A binder for the ArnR1-like winged helix-turn-helix domain-containing protein of Thermoprotei faces a problem of mixed chemistry. The site lies mostly on helices, where a phenylalanine, an alanine and two leucines sit among acidic and basic side chains. A partner has to cover the nonpolar groups while leaving the neighboring charges paired or in water.

Target sequence: MKKRSRARIVYDILNHLAFRGSTTITGVSYIARMPYDRAEELVMDLEKRGLVRITKTESGRIVSITDKGLKALEDLEKAIKILEKLGLDTT

Starting binder, 89 residues: NEELEEKLGSVKFYLKLFRKARDLYREAKAAGGDSKAARAAREETRAMKKNTKRIVLKAARKLLKKAKAAGDRKNIKKVKEIIREVKAN

Backbone model:
């Protein structure tokens, strides 16, 4: 199985959040195919960049997409489409 | 106005997400069935439609406010048409 690029992993996370509204850090680890600790680091980085929001609820920490994250998703999709059109591996 | 055109591009992107979710939901409904999987597919795609509808309407309403402030009649009309489509579906 080919390893996805960091850009593709972030795209997959943000795309999932746009359609599903939110997920948990465990959910992100599943989407990103990373151990929990690495997925948590990625989520914290995305929050630091303003792309996601972490909310503590009675069910745990919930990750949701921000308006800046939606813009990033749009930009990432354009970039990935360009690379795919050029025959370049985005994984 | 360059800002308005960029925001219209983003609204169109969110409209594409909504249309994808709506089409998936329509397909899940058309397939029917009472299995646990069939019901889950309808529920999941309905939720996706609801979430993407919220996203596009939020962005479209923000853009409509800005277009009205700028007196941009062309973008006002375009955004109102998008809102009408999303609310009707």

All structures and outcomes described here are computed predictions, and none has been checked by experiment.

On helix 1 of the binder, F13 lies against target L73, E74 and E77, Y14 against target L70, and L17 and A21 against target F19. On helix 2, M48 and T52 also meet F19, while I55 covers target A18 and L70. Binder E6, K16 and K58 form salt bridges with target K71, E77 and D67, respectively. Each step changes the parent, meaning the best design so far, and is judged against it.

## Step 1: E44Q/M48Y

Both changes fall on helix 2, where binder E44 grazes target R20 and binder M48 rests on target F19 and R20. In the E44Q/M48Y variant, predicted recognition of the target is far poorer than in the parent. No reliable binding arrangement emerges. A rigid tyrosine may not fit where flexible methionine does, but its effect cannot be separated from that of E44Q.

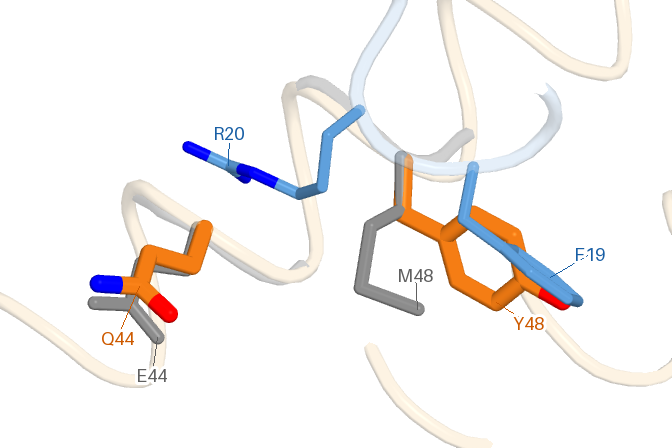
E44Q/M48Y overlaid on the parent's pose, with old side chains in gray, new ones in orange, and target F19 and R20 in blue. Only one of the repeated predictions is pictured each time, with dashes for its possible hydrogen bonds; the text counts only contacts that most of the models share.

## Step 2: A40E/A67L

Two alanines of binder helix 2, neither in steady contact with the target, become glutamate and leucine. A40E/A67L improves predicted binding, and this variant becomes the parent. Neither new side chain engages the target consistently, so the contacts do not explain the gain, and either change could be responsible.

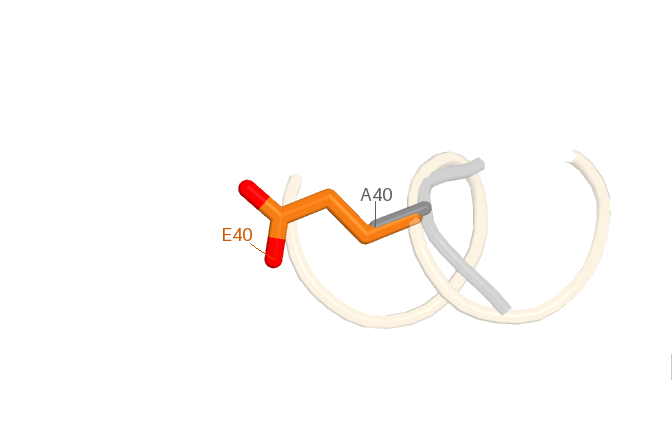
A40E, with no target residue near enough to be drawn.

## Step 3: I55A

Binder I55, which covers target A18 and L70 from helix 2, is shortened to alanine. The variant shows a large loss of predicted affinity and cannot be placed confidently on the target. A lone methyl group probably leaves a gap over nonpolar surface that isoleucine shields from water.

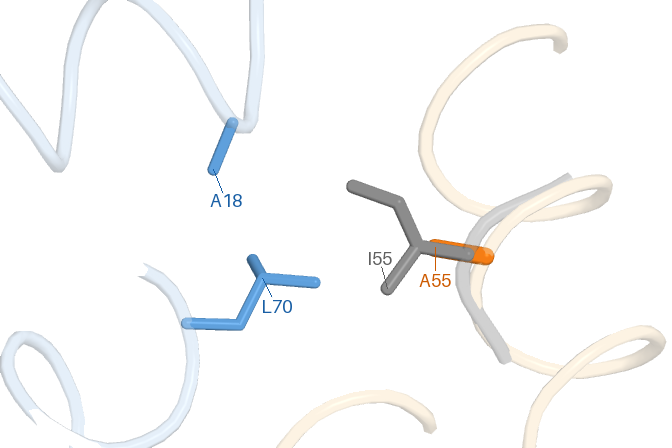
I55A overlaid on the parent's pose, beside target A18 and L70.

## Step 4: S10H

Histidine replaces binder S10, a helix 1 residue that hydrogen bonds to target E74. In the S10H variant, modelled recognition is much poorer than in the parent. Histidine still bonds to E74 and also leans against target K71, so the contacts alone do not account for the loss. The ring may be awkward to accommodate between these charged side chains.

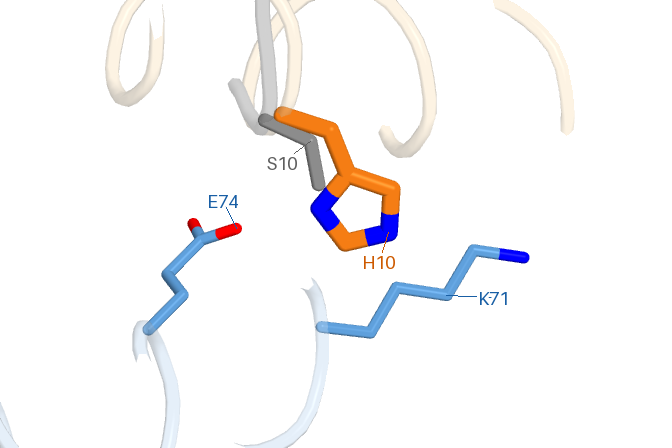
S10H with target K71 and E74.

## Step 5: A41K

Binder A41, on helix 2, makes no persistent target contact and is changed to lysine. A41K greatly improves predicted binding and joins A40E/A67L in the parent. The lysine finds no steady partner on the target either. An effect on the helix itself or on longer-range electrostatics is conceivable, but the contacts offer no explanation.

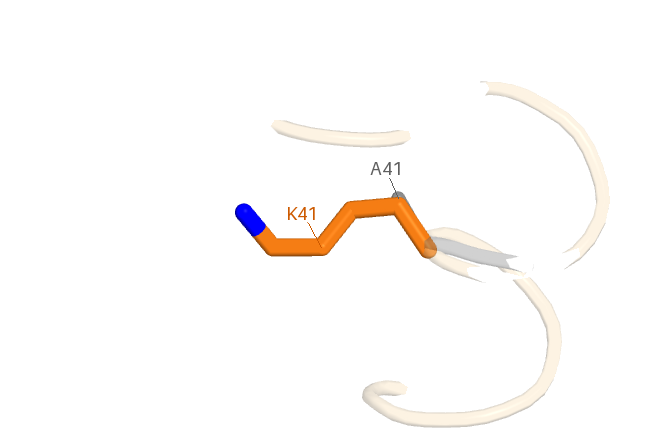
A41K, with no target residue close enough to show.

## Step 6: E44L

Binder E44, at the fringe of target R20, becomes leucine. The variant has about the same predicted affinity as the parent and is not kept. Leucine settles against R20, while binder M48 loses its contact with that arginine. One nonpolar contact may simply substitute for another.

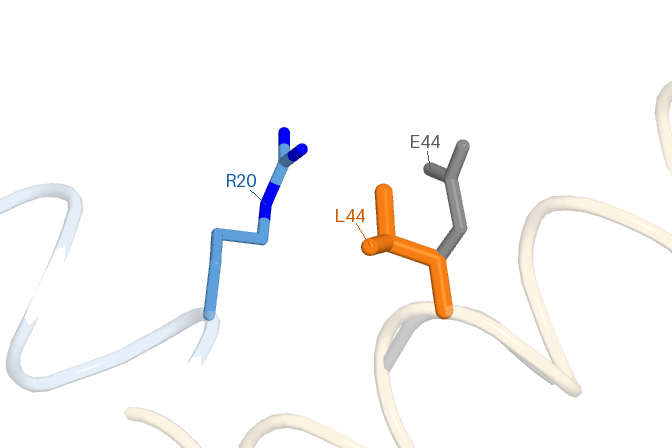
E44L with target R20.

## Step 7: A21V

Binder A21 sits against the ring of target F19, and valine adds two methyl groups at this helix 1 position. In the A21V variant, computed recognition falls far below that of the parent, and no dependable complex is found. The space beside F19 is probably too tight for a branched side chain, and valine also favors helices less than alanine does.

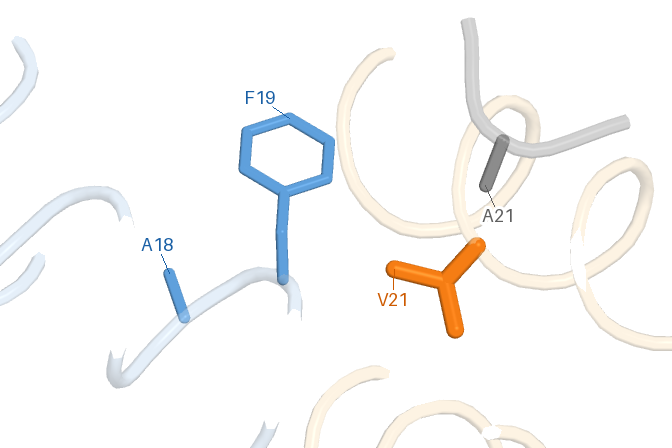
A21V with target A18 and F19.

## Step 8: F13K

Lysine replaces binder F13, whose ring lies across target L73, E74 and E77. F13K sharply weakens predicted binding, leaving the binder's position uncertain. Although two of these neighbors are acidic, glutamate has nonpolar methylene groups as well as a charge. Together with L73, they seem to form a bed better suited to a flat ring than to a flexible cation.

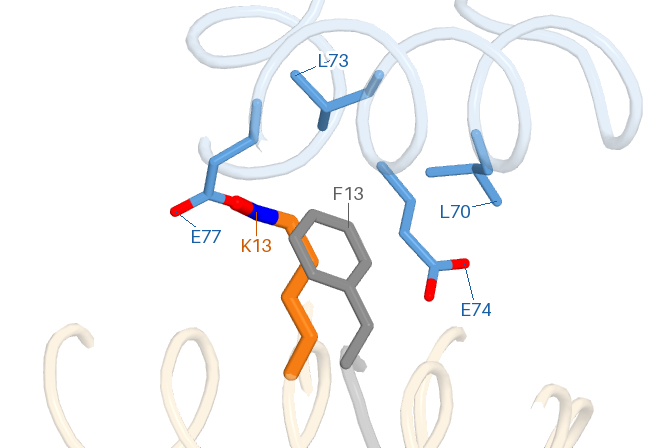
F13K with target L70, L73, E74 and E77.

## Step 9: E6A/A21N

On helix 1, binder E6 pairs with target K71, and binder A21 touches target F19. The E6A/A21N variant suffers a large loss of predicted affinity and has no well-defined placement. Alanine cannot form the salt bridge, and asparagine brings a larger, polar group to F19. Crowding would agree with A21V, though either change may contribute.

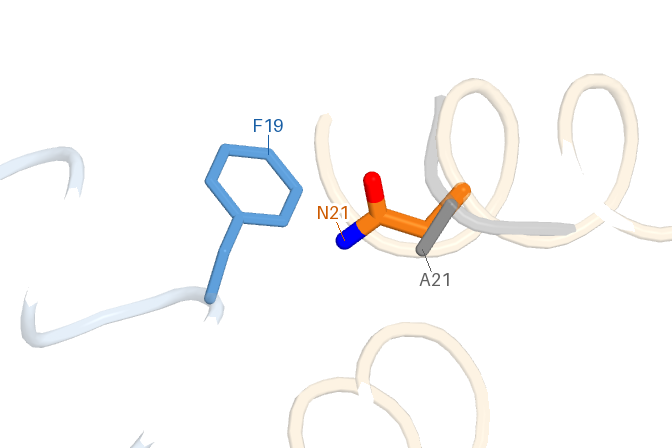
A21N overlaid on the parent's pose, beside target F19.

## Step 10: E44D

Aspartate keeps the charge of binder E44, which only brushes target R20, on a side chain one carbon shorter. In the E44D variant, predicted recognition is about equal to that of the parent, which is retained. Aspartate lies against R20 and forms a salt bridge with it. At the edge of an interface, such a pair may only repay the cost of displacing water and restraining the side chains.

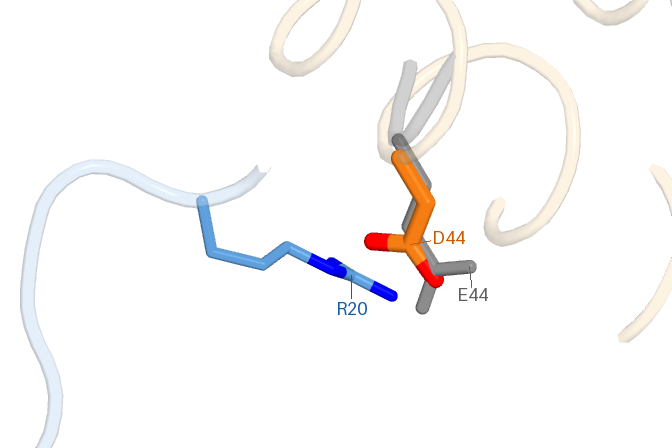
E44D with target R20.

## Step 11: F13W/K16E

Binder F13, over target L73, E74 and E77, grows to tryptophan. Binder K16, paired with E77 but near the like charge of target K81, becomes glutamate. F13W/K16E greatly weakens modelled binding.

Tryptophan keeps the same neighbors and hydrogen bonds to E77, but E16 has no steady partner, the binder shifts, and its M48 leaves target R20. The larger ring may displace the helix, or E77 may repel the new glutamate; this step cannot distinguish the two.

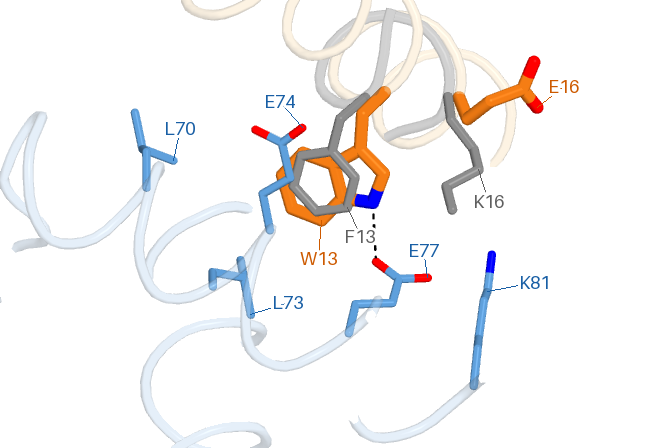
F13W/K16E with target L70, L73, E74, E77 and K81.

## Step 12: F13M/K20L

Methionine takes the place of binder F13 over target L73, E74 and E77, and leucine replaces binder K20, which skims target F19 from helix 1. Predicted affinity drops steeply in this variant, and no convincing complex results. Methionine is nonpolar but lacks a flat face, which may matter at position 13, although K20L could share the blame.

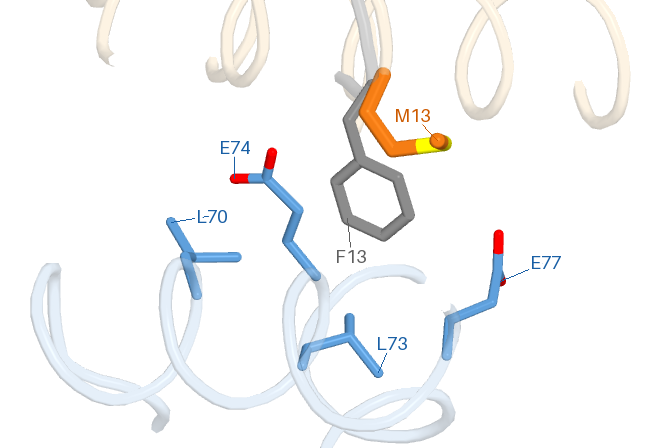
F13M overlaid on the parent's pose, with target L70, L73, E74 and E77.

## Step 13: Y14H

Binder Y14, resting on target L70 from helix 1, becomes histidine. In the Y14H variant, recognition is predicted to be far poorer than in the parent. Histidine still meets L70, so no lost contact explains the result. A smaller, more polar ring is plausibly a worse companion for leucine.

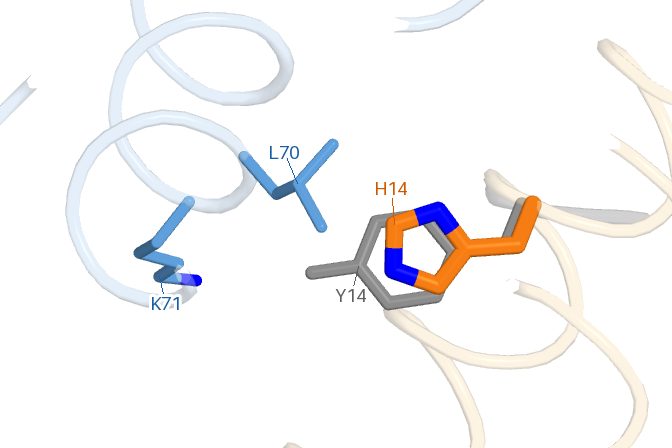
Y14H with target L70 and K71.

## Step 14: F13L/K62R

Leucine replaces binder F13 against target L73, E74 and E77, and arginine replaces binder K62, a helix 2 residue in marginal contact with target D67. F13L/K62R severely weakens computed binding, and the binder has no reliable position. The result again suggests that nonpolar character alone is insufficient at position 13, but the effect of K62R is not isolated.

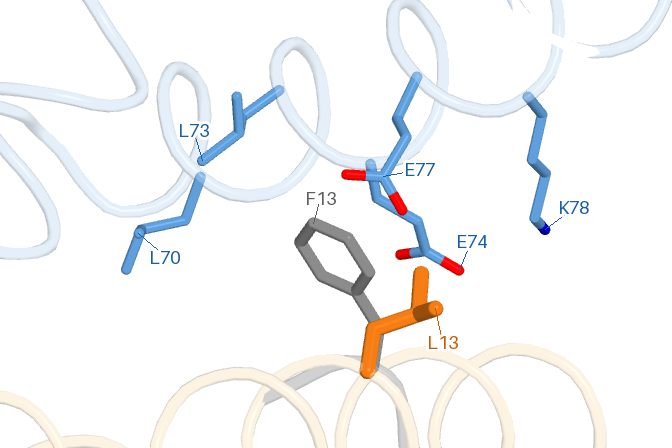
F13L overlaid on the parent's pose, with target L70, L73, E74, E77 and K78.

## Step 15: Y14E

Binder Y14 exchanges its ring, which lies on target L70, for an acidic side chain. The variant loses predicted affinity, though less than Y14H does. Glutamate hardly reaches L70, binder F13 loses contact with target E77, and the salt bridge from binder K58 to target D67 disappears. Tyrosine may thus help seat the surrounding interface, but the contacts do not reveal why histidine is the more costly replacement.

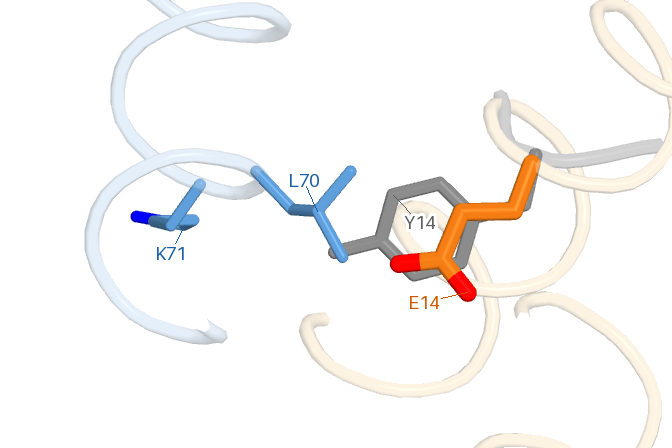
Y14E with target L70 and K71.

## Step 16: F13Y/M48A

Binder F13, over target L73, E74 and E77, gains a hydroxyl, while binder M48, on target F19 and R20, is cut back to alanine. In the F13Y/M48A variant, modelled recognition is much poorer than in the parent.

The binder adopts a different pose. Its Y13 lies against target S5, A7, R8 and T90 and hydrogen bonds to the T90 backbone, and its A48 meets target I82. These contacts probably reflect a loss of fit at the original site, caused by either change or both.

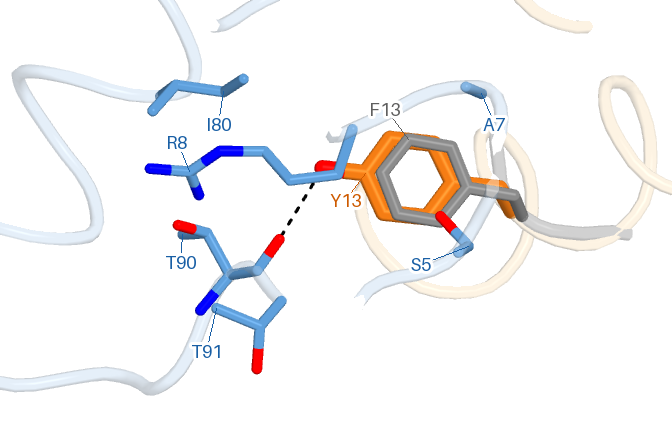
F13Y with the parent overlaid on the new pose, near target S5, A7, R8, I80, T90 and T91.

## Step 17: T52Y

Binder T52, which touches target F19 from helix 2, becomes tyrosine. T52Y has essentially no effect on predicted binding and is not carried forward. The tyrosine hydrogen bonds to the backbone of target A18 and rests on target L70, and the binder shifts.

Binder E6 now pairs with target K78 instead of K71, and binder K16 meets F19 and is no longer near target K81. Binder L17 gains contact with A18, while binder A21 loses F19. The gains and losses appear to cancel.

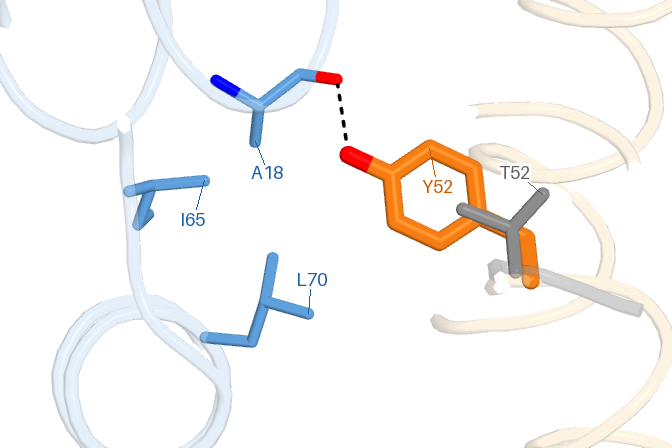
T52Y with the parent overlaid on the new pose, near target A18, I65 and L70.

## What the target asks of a binder

The best design overall is A40E/A41K/A67L, with this sequence: NEELEEKLGSVKFYLKLFRKARDLYREAKAAGGDSKAAREKREETRAMKKNTKRIVLKAARKLLKKLKAAGDRKNIKKVKEIIREVKAN

It is predicted to bind far better than the starting design, through a confidently modelled interface with the same contacts.

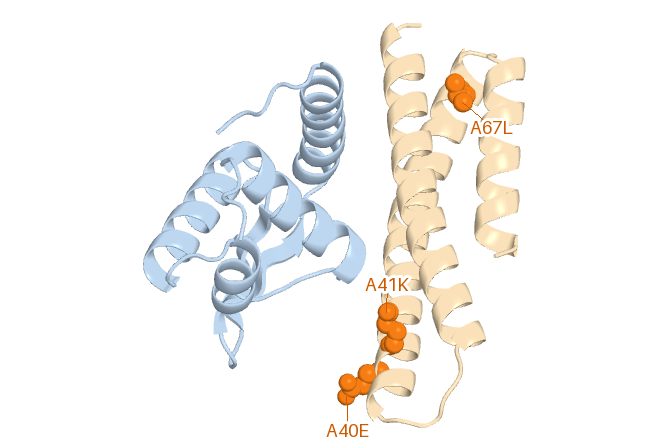
The whole final complex, with the target in pale blue, the binder in pale orange, and the A40E, A41K and A67L side chains as orange spheres.

The predictions favor a closely fitted nonpolar center. On the binder, this means phenylalanine at 13 over target L73, E74 and E77, tyrosine at 14 and isoleucine at 55 against target L70, and a small alanine at 21 beside target F19. Binder L17, M48 and T52 complete the cover of F19. L17 is never varied, methionine at 48 is supported only by paired changes, and position 52 accepts tyrosine with a shift in pose.

Around this center, the favored design keeps a small hydrogen-bonding serine at 10 for target E74, and salt bridges from binder E6, K16 and K58 to target K71, E77 and D67, although no step measures the worth of any one of these bridges alone. Binder position 44 tolerates leucine or aspartate without benefit. The predicted gains come from lysine at 41 and the A40E/A67L pair, all without steady target contact, so positions outside the contact surface deserve attention.

The predictions argue against shrinking binder I55, enlarging A21 or S10, making Y14 more polar, or exchanging the F13 ring for a charge. Every variant that replaces F13 fares far worse, and an added contact is no assurance of tighter predicted binding.